# Nanobody design against a Sphingobacteriaceae helix-turn-helix protein

The target is a helix-turn-helix protein from Sphingobacteriaceae, or possibly one domain of it.

Target sequence: MNETYRKEMQRIALRIRKVREYKNFSQEYLATKIGISQNAYSKIELGYSKITLDRLFHIAKLLDVDTYELLASKRH

Starting nanobody: QVQLVESGGGLVQAEGSLRLSCLVSGDVDDLFLMGWYRQAPGKQREFVARILLNGSTNYADSVRGRFTISKDNSKKTLYLQMGSLQPEDTAVYYCRLEDYPDYWGQGTQVTVSS

Backbone model:
Amino acid sequence: MNETYRKEMQRIALRIRKVREYKNFSQEYLATKIGISQNAYSKIELGYSKITLDRLFHIAKLLDVDTYELLASKRH
Amino acid sequence: QVQLVESGGGLVQAEGSLRLSCLVSGDVDDLFLMGWYRQAPGKQREFVARILLNGSTNYADSVRGRFTISKDNSKKTLYLQMGSLQPEDTAVYYCRLEDYPDYWGQGTQVTVSS
Repeated sequence: MNETYRKEMQRIALRIRKVREYKNFSQEYLATKIGISQNAYSKIELGYSKITLDRLFHIAKLLDVDTYELLASKRH
Repeated sequence: QVQLVESGGGLVQAEGSLRLSCLVSGDVDDLFLMGWYRQAPGKQREFVARILLNGSTNYADSVRGRFTISKDNSKKTLYLQMGSLQPEDTAVYYCRLEDYPDYWGQGTQVTVSS
């Protein structure tokens, strides 16, 4: 993954982490709900793992936010 | 390039009020997670208030009930309404846009005299 795409993936991962922490959800809670280990979930939030679109939608639903709030939007 | 510029600081007497503004300029589409932090002389920078894109707010205990954070997405501006100010609120106040990367303003001085 080149530098540009790596930074974009890290931004999405950071946004997921910030919303989870803001809402006081644990990583274990979300990992359980999406059916993966807590360690695997932690790597998603660190930007070490790729996120599939279906997983992103699932996380957004669990966090009760619009998926676009997790993405870097170019809309004005 | 994204820049955050604070304004509205100054000298105010105890029990007074101030409204801080933070203008976000540059290529940014949303104000994802914004906040105010402050640093008093000789102390570490501390959290004051935070607002998420959906409008949810969070406050430090020391300012809860006295300060109100808000934003105007169309003007790309974050606000901090400070009321019932006390001398211990004296500090440089910094605006922050928490995203990737993380952005900080240069700060605005608030001085509360007794």

All structures and binding effects here are model predictions, and experiments might show something different.

## CDR2 and the target's Tyr22 and Glu69

What does L53D do to the starting nanobody, with residues numbered sequentially along each chain?

Result: Predicted binding is weaker, and the starting design remains the current lead. Binder Leu53 rests against target Glu69, whereas the aspartate design cannot be placed reliably. Repulsion between neighbouring carboxylates is a plausible cause.

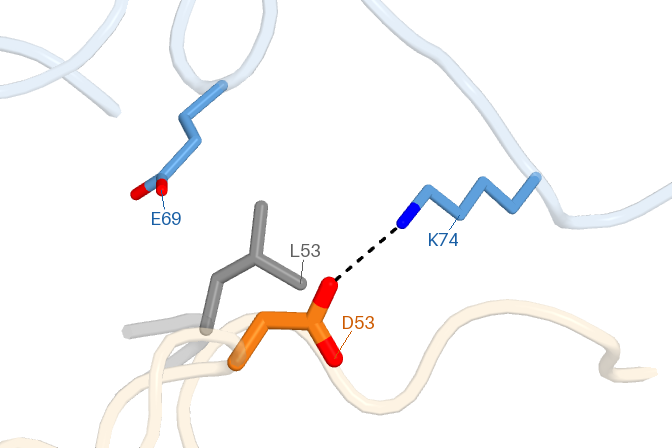
L53D near target Glu69 and Lys74, with the old side chain gray, the new one orange and target residues blue. Only one of the repeated predictions is pictured each time, with dashes for its possible hydrogen bonds; the text follows the consensus of the predictions, so the two can differ.

How do L52F, L53S and S56F fare together?

Result: This design is a better predicted binder and becomes the current lead. Binder Leu52 touched only target Tyr22, while Phe52 also reaches Lys18 and Val19. Binder Phe56 lies against Tyr22 without the backbone hydrogen bond Ser56 made, and Ser53 only grazes target Glu69. Binder Arg50 and Tyr100 lose contact with target Tyr22 and Leu14, respectively. Broader aromatic coverage may outweigh these losses, though no single substitution can be credited.

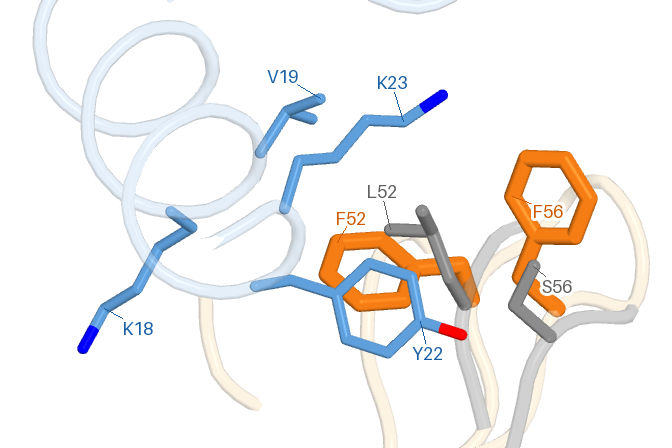
L52F and S56F beside target Lys18, Val19, Tyr22 and Lys23.

What follows from combining F52V, S53Y and D99Q?

Result: Predicted affinity is far lower, so none is kept. The model finds no dependable arrangement for the complex. Valine has less reach than binder Phe52, tyrosine adds bulk near target Glu69, and glutamine lacks the charge that pairs binder Asp99 with target Arg15. Any of these could contribute.

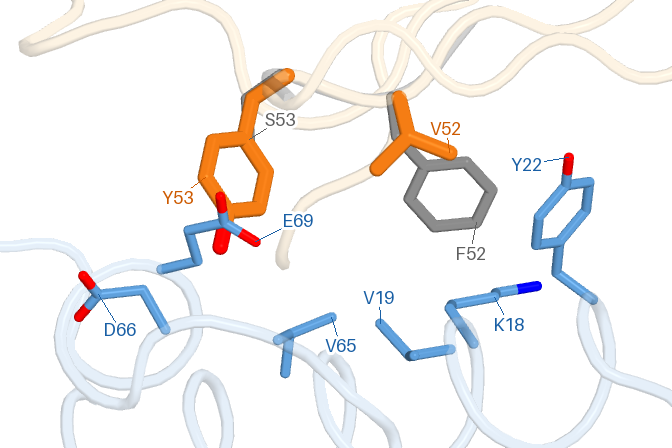
F52V and S53Y laid onto the earlier pose, with target Lys18, Val19, Tyr22 and Glu69.

## CDR3 and its neighbouring loops

What happens with D99N alone?

Result: The modelled interaction gets much weaker, and Asp99 stays. Asparagine is about the same size but neutral, so it cannot form the salt bridge to target Arg15. The new complex is too uncertain to inspect, but so small a chemical change suggests that the charge itself matters.

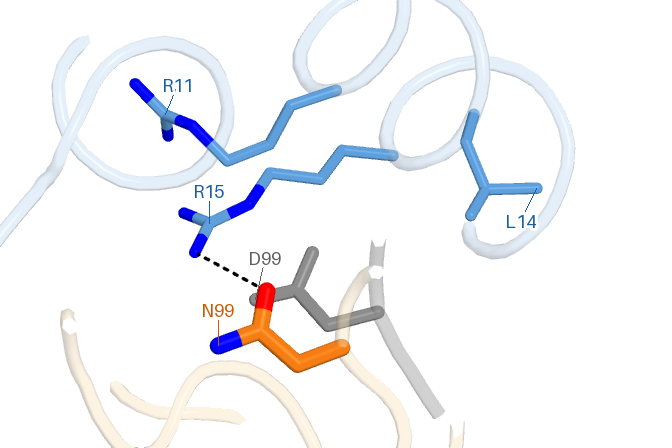
D99N with target Arg11, Leu14 and Arg15.

How does the binder respond to T57N with Y100H?

Result: It is a poorer predicted binder, and both substitutions are dropped. Binder Tyr100 spans target Lys7, Gln10 and Arg11, but the smaller, more polar histidine meets only Arg11. Binder Asn57 loses threonine's faint contact with target Tyr22. Elsewhere, binder Ser53 gains a hydrogen bond to target Glu69, while Phe32 leaves target Val19. Reduced packing may explain the decline.

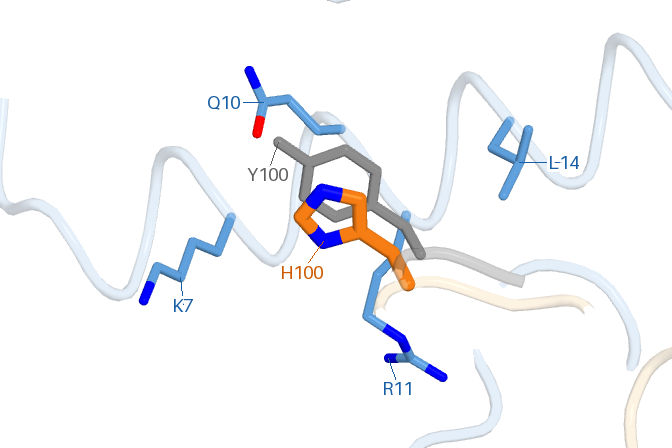
Y100H with target Lys7, Gln10, Arg11 and Leu14.

What is the effect of F32Q plus T57W?

Result: The design is far less likely to bind, by the model, and the current lead stands. No trustworthy pose emerges. Glutamine replaces a ring that covered target Arg15 and Val19, and tryptophan puts a large group where threonine just brushed target Tyr22. Their effects cannot be separated here.

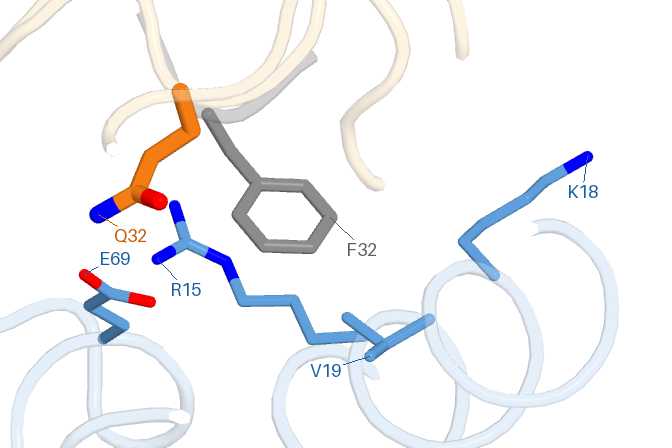
F32Q laid onto the earlier pose, with target Arg15, Lys18, Val19 and Glu69.

What do S53L and Y100L do as a pair?

Result: Predicted affinity is higher, making this the current lead. Restored binder Leu53 sits more fully against target Glu69. Binder Leu100 keeps contact with target Gln10 and Arg11 but gives up Lys7, so an aromatic ring seems unnecessary there.

Target Tyr22 also changes partners. It loses binder Phe56, gains Leu33 and Arg50, and forms a hydrogen bond with Glu98. The benefit could come from either leucine directly or from this rearrangement.

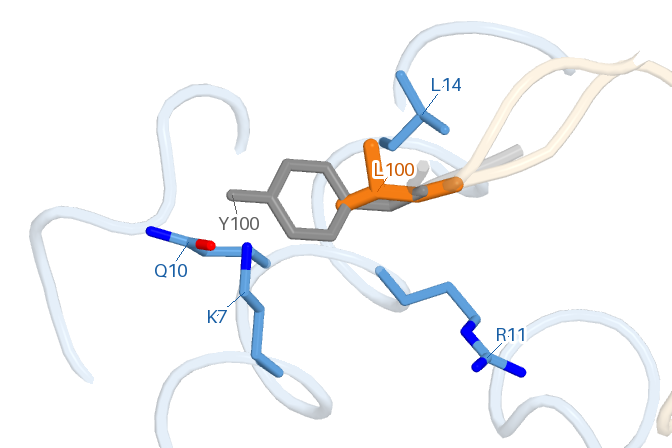
Y100L with target Lys7, Gln10, Arg11 and Leu14.

## Around target Glu69

What does N54G change?

Result: The modelled interaction gets stronger, and Gly54 joins the current lead. Binder Asn54 leaned on target Glu69 and hydrogen-bonded to it, while glycine hardly reaches it. Meanwhile, binder Phe32 gains contact with target Lys18, and Leu100 gains a backbone hydrogen bond to target Arg11. Glycine's small size and flexibility may let the whole binder settle better, at the cost of a local hydrogen bond.

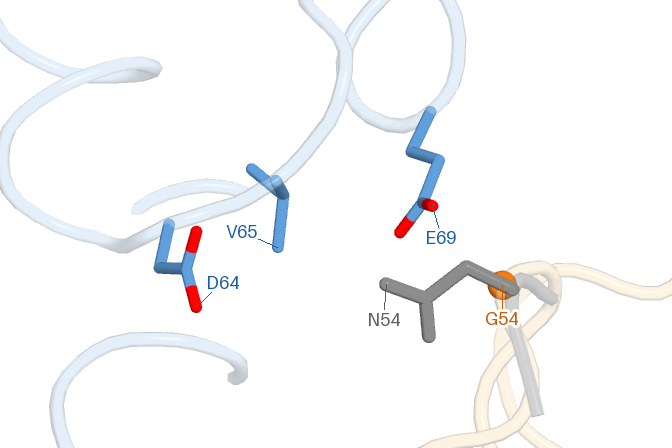
N54G with target Asp64, Val65 and Glu69.

How does F32L fare?

Result: Predicted binding is much weaker, so Phe32 is retained. Its ring lies among target Arg15, Lys18, Val19 and Glu69, and with leucine the model cannot settle on a pose. Long charged side chains have hydrocarbon stems that can flank a flat ring. Hydrophobicity alone appears insufficient here, with size and shape probably mattering too.

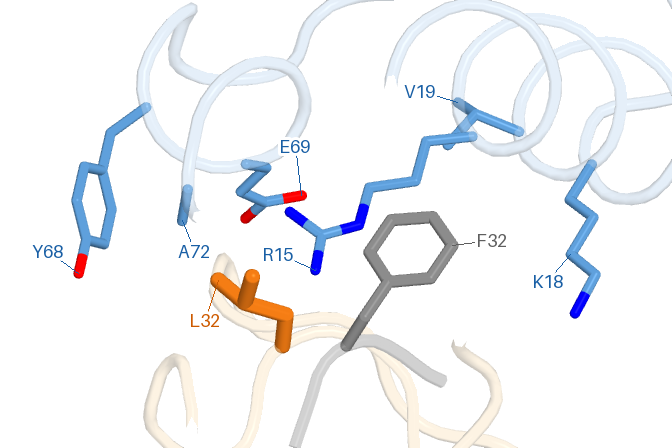
F32L among target Arg15, Lys18, Val19, Tyr68, Glu69 and Ala72.

What comes of L53F with G54S?

Result: This is a far poorer predicted binder, and neither substitution is carried forward. Binder Phe53 adds target Tyr68 to leucine's contact with Glu69, and Ser54 hydrogen-bonds to Glu69. However, target Arg11 loses both its packing with binder Asp99 and its backbone hydrogen bond with Leu100. Extra bulk in CDR2 may shift CDR3 out of place.

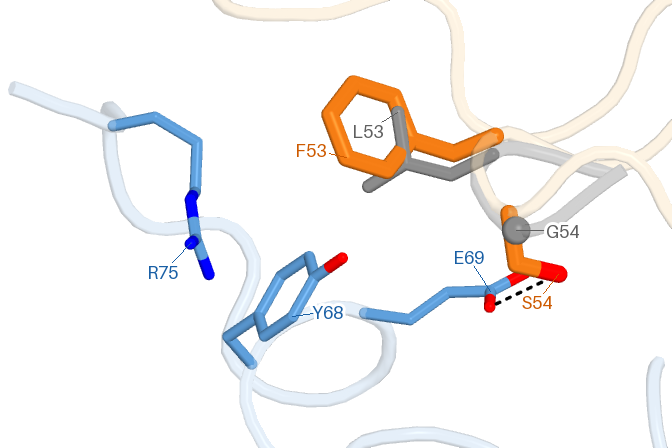
L53F and G54S with target Tyr68, Glu69 and Arg75.

## CDR1 and the target's C-terminal tail

What happens when D29E accompanies F32D?

Result: Predicted affinity is much lower, leaving the current lead in place. Binder Asp29 formed a salt bridge with target Arg11, touched Lys74 and shared a backbone hydrogen bond with Arg75. Glu29 holds no lasting contact. The binder adopts a different pose, in which Asp32 pairs with target Arg11 and Arg15. These new salt bridges apparently cannot replace the ring's packing and Asp29's contacts.

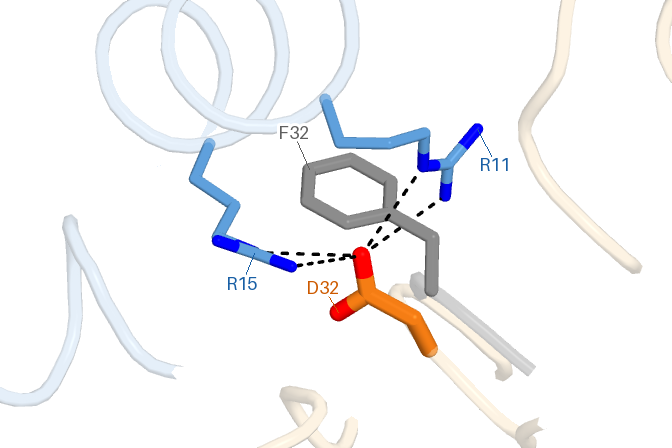
F32D with target Arg11 and Arg15, the old binder laid onto the new pose.

How do D29S, F52L and G54S perform together?

Result: The modelled interaction gets far weaker, and all three are discarded. Binder Ser29 hydrogen-bonds to the backbone of target Ser73 but loses aspartate's contacts. Binder Leu52 meets target Lys23 instead of Lys18, Val19 and Tyr22. Binder Ser54 and Asn58 gain hydrogen bonds involving backbone atoms, with target Glu69 and Tyr22 respectively.

As in the earlier Ser54 design, target Arg11 loses its Asp99 packing and Leu100 hydrogen bond. That repetition casts suspicion on Ser54 without isolating it.

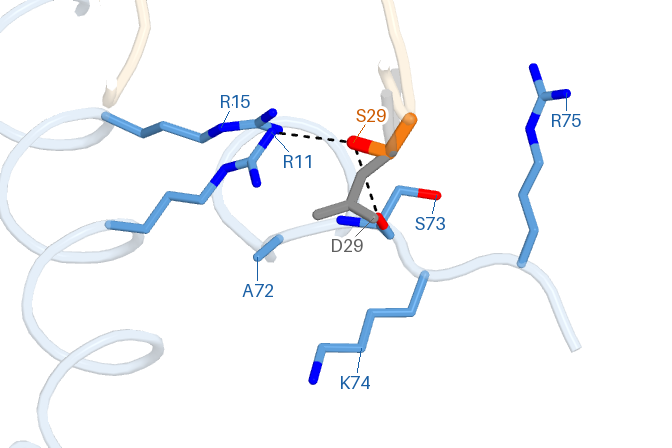
D29S with target Arg11, Ser73, Lys74 and Arg75.

What does D29Y do by itself?

Result: The design is less likely to bind, by the model, so Asp29 remains. Tyrosine lies along target Arg11, Ala72, Ser73 and Lys74, and removes a negative charge near target Glu8. It also gives up the Arg11 salt bridge and the Arg75 backbone hydrogen bond, which seem to be worth more.

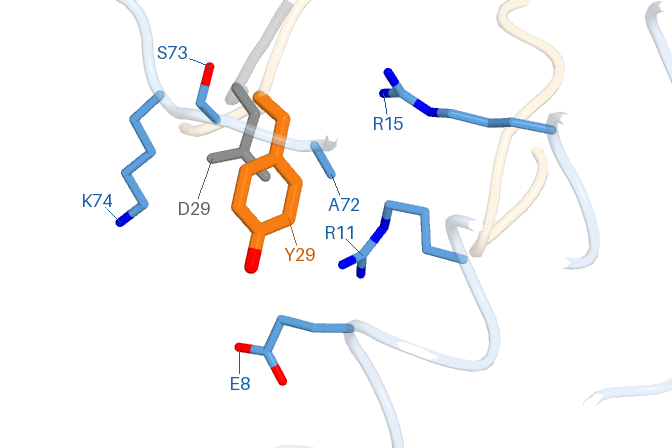
D29Y with target Glu8, Arg11, Ala72, Ser73 and Lys74.

## The target helix from Arg11 to Tyr22

What is the combined effect of R50Y, F52Y and G54I?

Result: Predicted binding is far weaker, and the current lead is unchanged. Binder Arg50 and Phe52 both bordered target Tyr22, while Gly54 lay close to Glu69. An added hydroxyl near target Val19 or a branched side chain in the loop could be disruptive, but without a reliable structure the cause stays open.

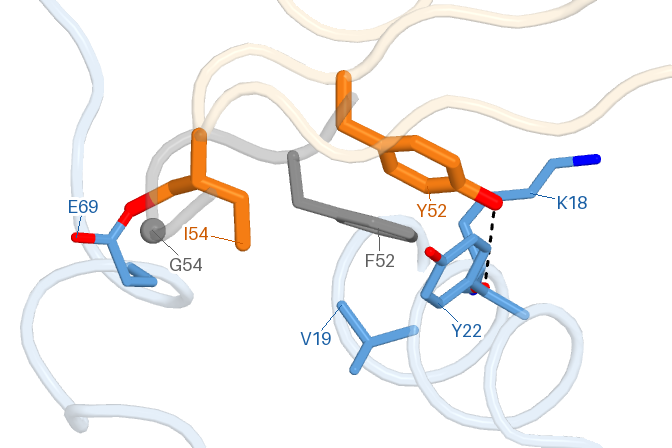
F52Y and G54I with target Lys18, Val19, Tyr22 and Glu69.

How does E98W affect the design?

Result: It becomes a much poorer predicted binder, so Glu98 is kept. This glutamate forms a salt bridge with target Lys18 and a hydrogen bond with Tyr22. The tryptophan design has no convincing placement, plausibly because a bulky neutral ring cannot reproduce that pairing.

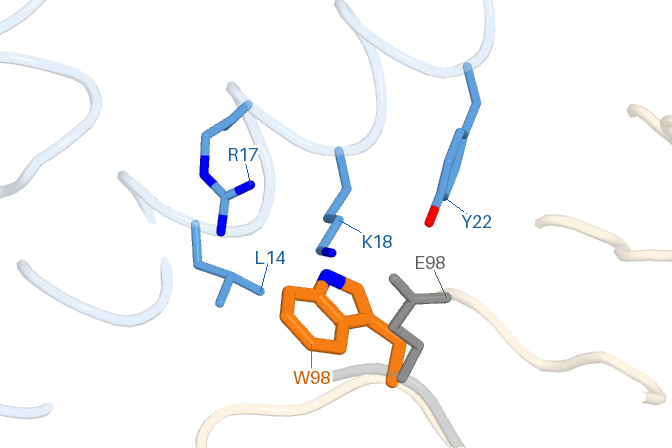
E98W laid onto the earlier pose, with target Leu14, Arg17, Lys18 and Tyr22.

What do F32N and D99E do together?

Result: Predicted affinity is far lower, and neither is adopted. Binder Asn32 trades the ring's packing for a hydrogen bond to the backbone of target Ala72. Binder Glu99 pairs with both target Arg11 and Arg15, but the pose shifts and binder Asp29 and Asp30 lose their salt bridges to those arginines. Binder Arg50 also approaches the like-charged target Lys18. The local gains appear to come at the expense of the wider charge network.

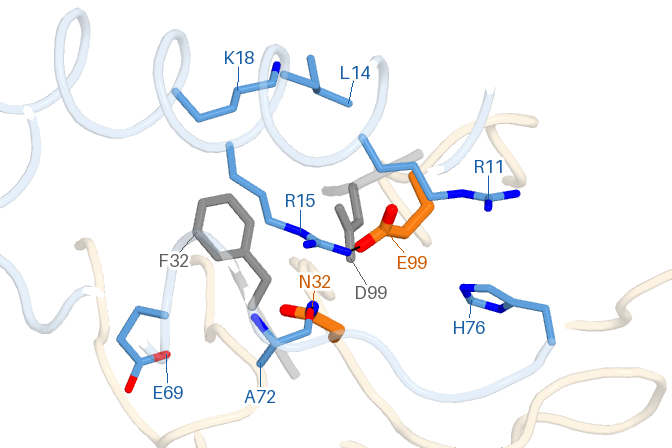
F32N and D99E with target Arg11, Arg15, Lys18 and Ala72.

## The whole interface

The best design overall carries L52F, N54G, S56F and Y100L: QVQLVESGGGLVQAEGSLRLSCLVSGDVDDLFLMGWYRQAPGKQREFVARIFLGGFTNYADSVRGRFTISKDNSKKTLYLQMGSLQPEDTAVYYCRLEDLPDYWGQGTQVTVSS

It is a far better predicted binder than the starting nanobody, and its modelled interface is moderately confident.

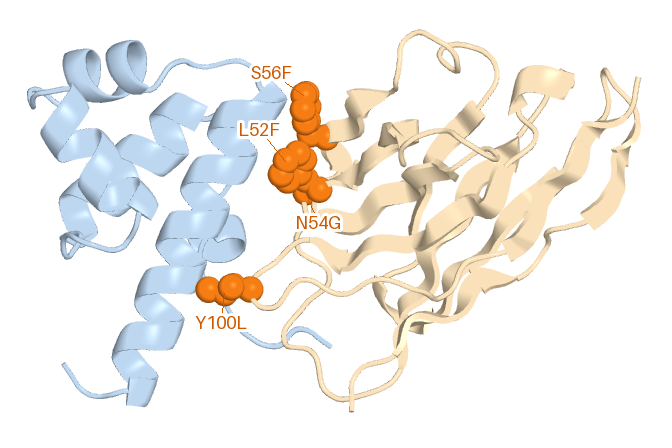
The final complex, with the target pale blue, the binder pale orange and side chains that differ from the start as orange spheres.

The predictions favor acidic binder residues facing the target's basic side chains: Asp29 with Arg11, Asp99 with Arg15, and Glu98 with Lys18. A neutral replacement at any one of these weakens predicted binding. Binder Asp27 and Asp30 also pair with target Lys74 and Arg15, though neither is varied.

They also favor phenylalanine at binder positions 32 and 52, covering target Val19 and the long side chains around it, with the clearest evidence for Phe32. Leucine suits position 53 beside target Glu69 and position 100 beside Gln10 and Arg11, while binder Phe56 ends up against target Lys23. Support for Phe52, Phe56 and Leu100 comes only from combined substitutions. At position 54, glycine is preferred.

By the model, a design should avoid losing the Phe32 ring, neutralizing the paired acids, placing an acid at position 53 or enlarging position 54. New hydrogen bonds and salt bridges are not expected to help when they displace this existing network.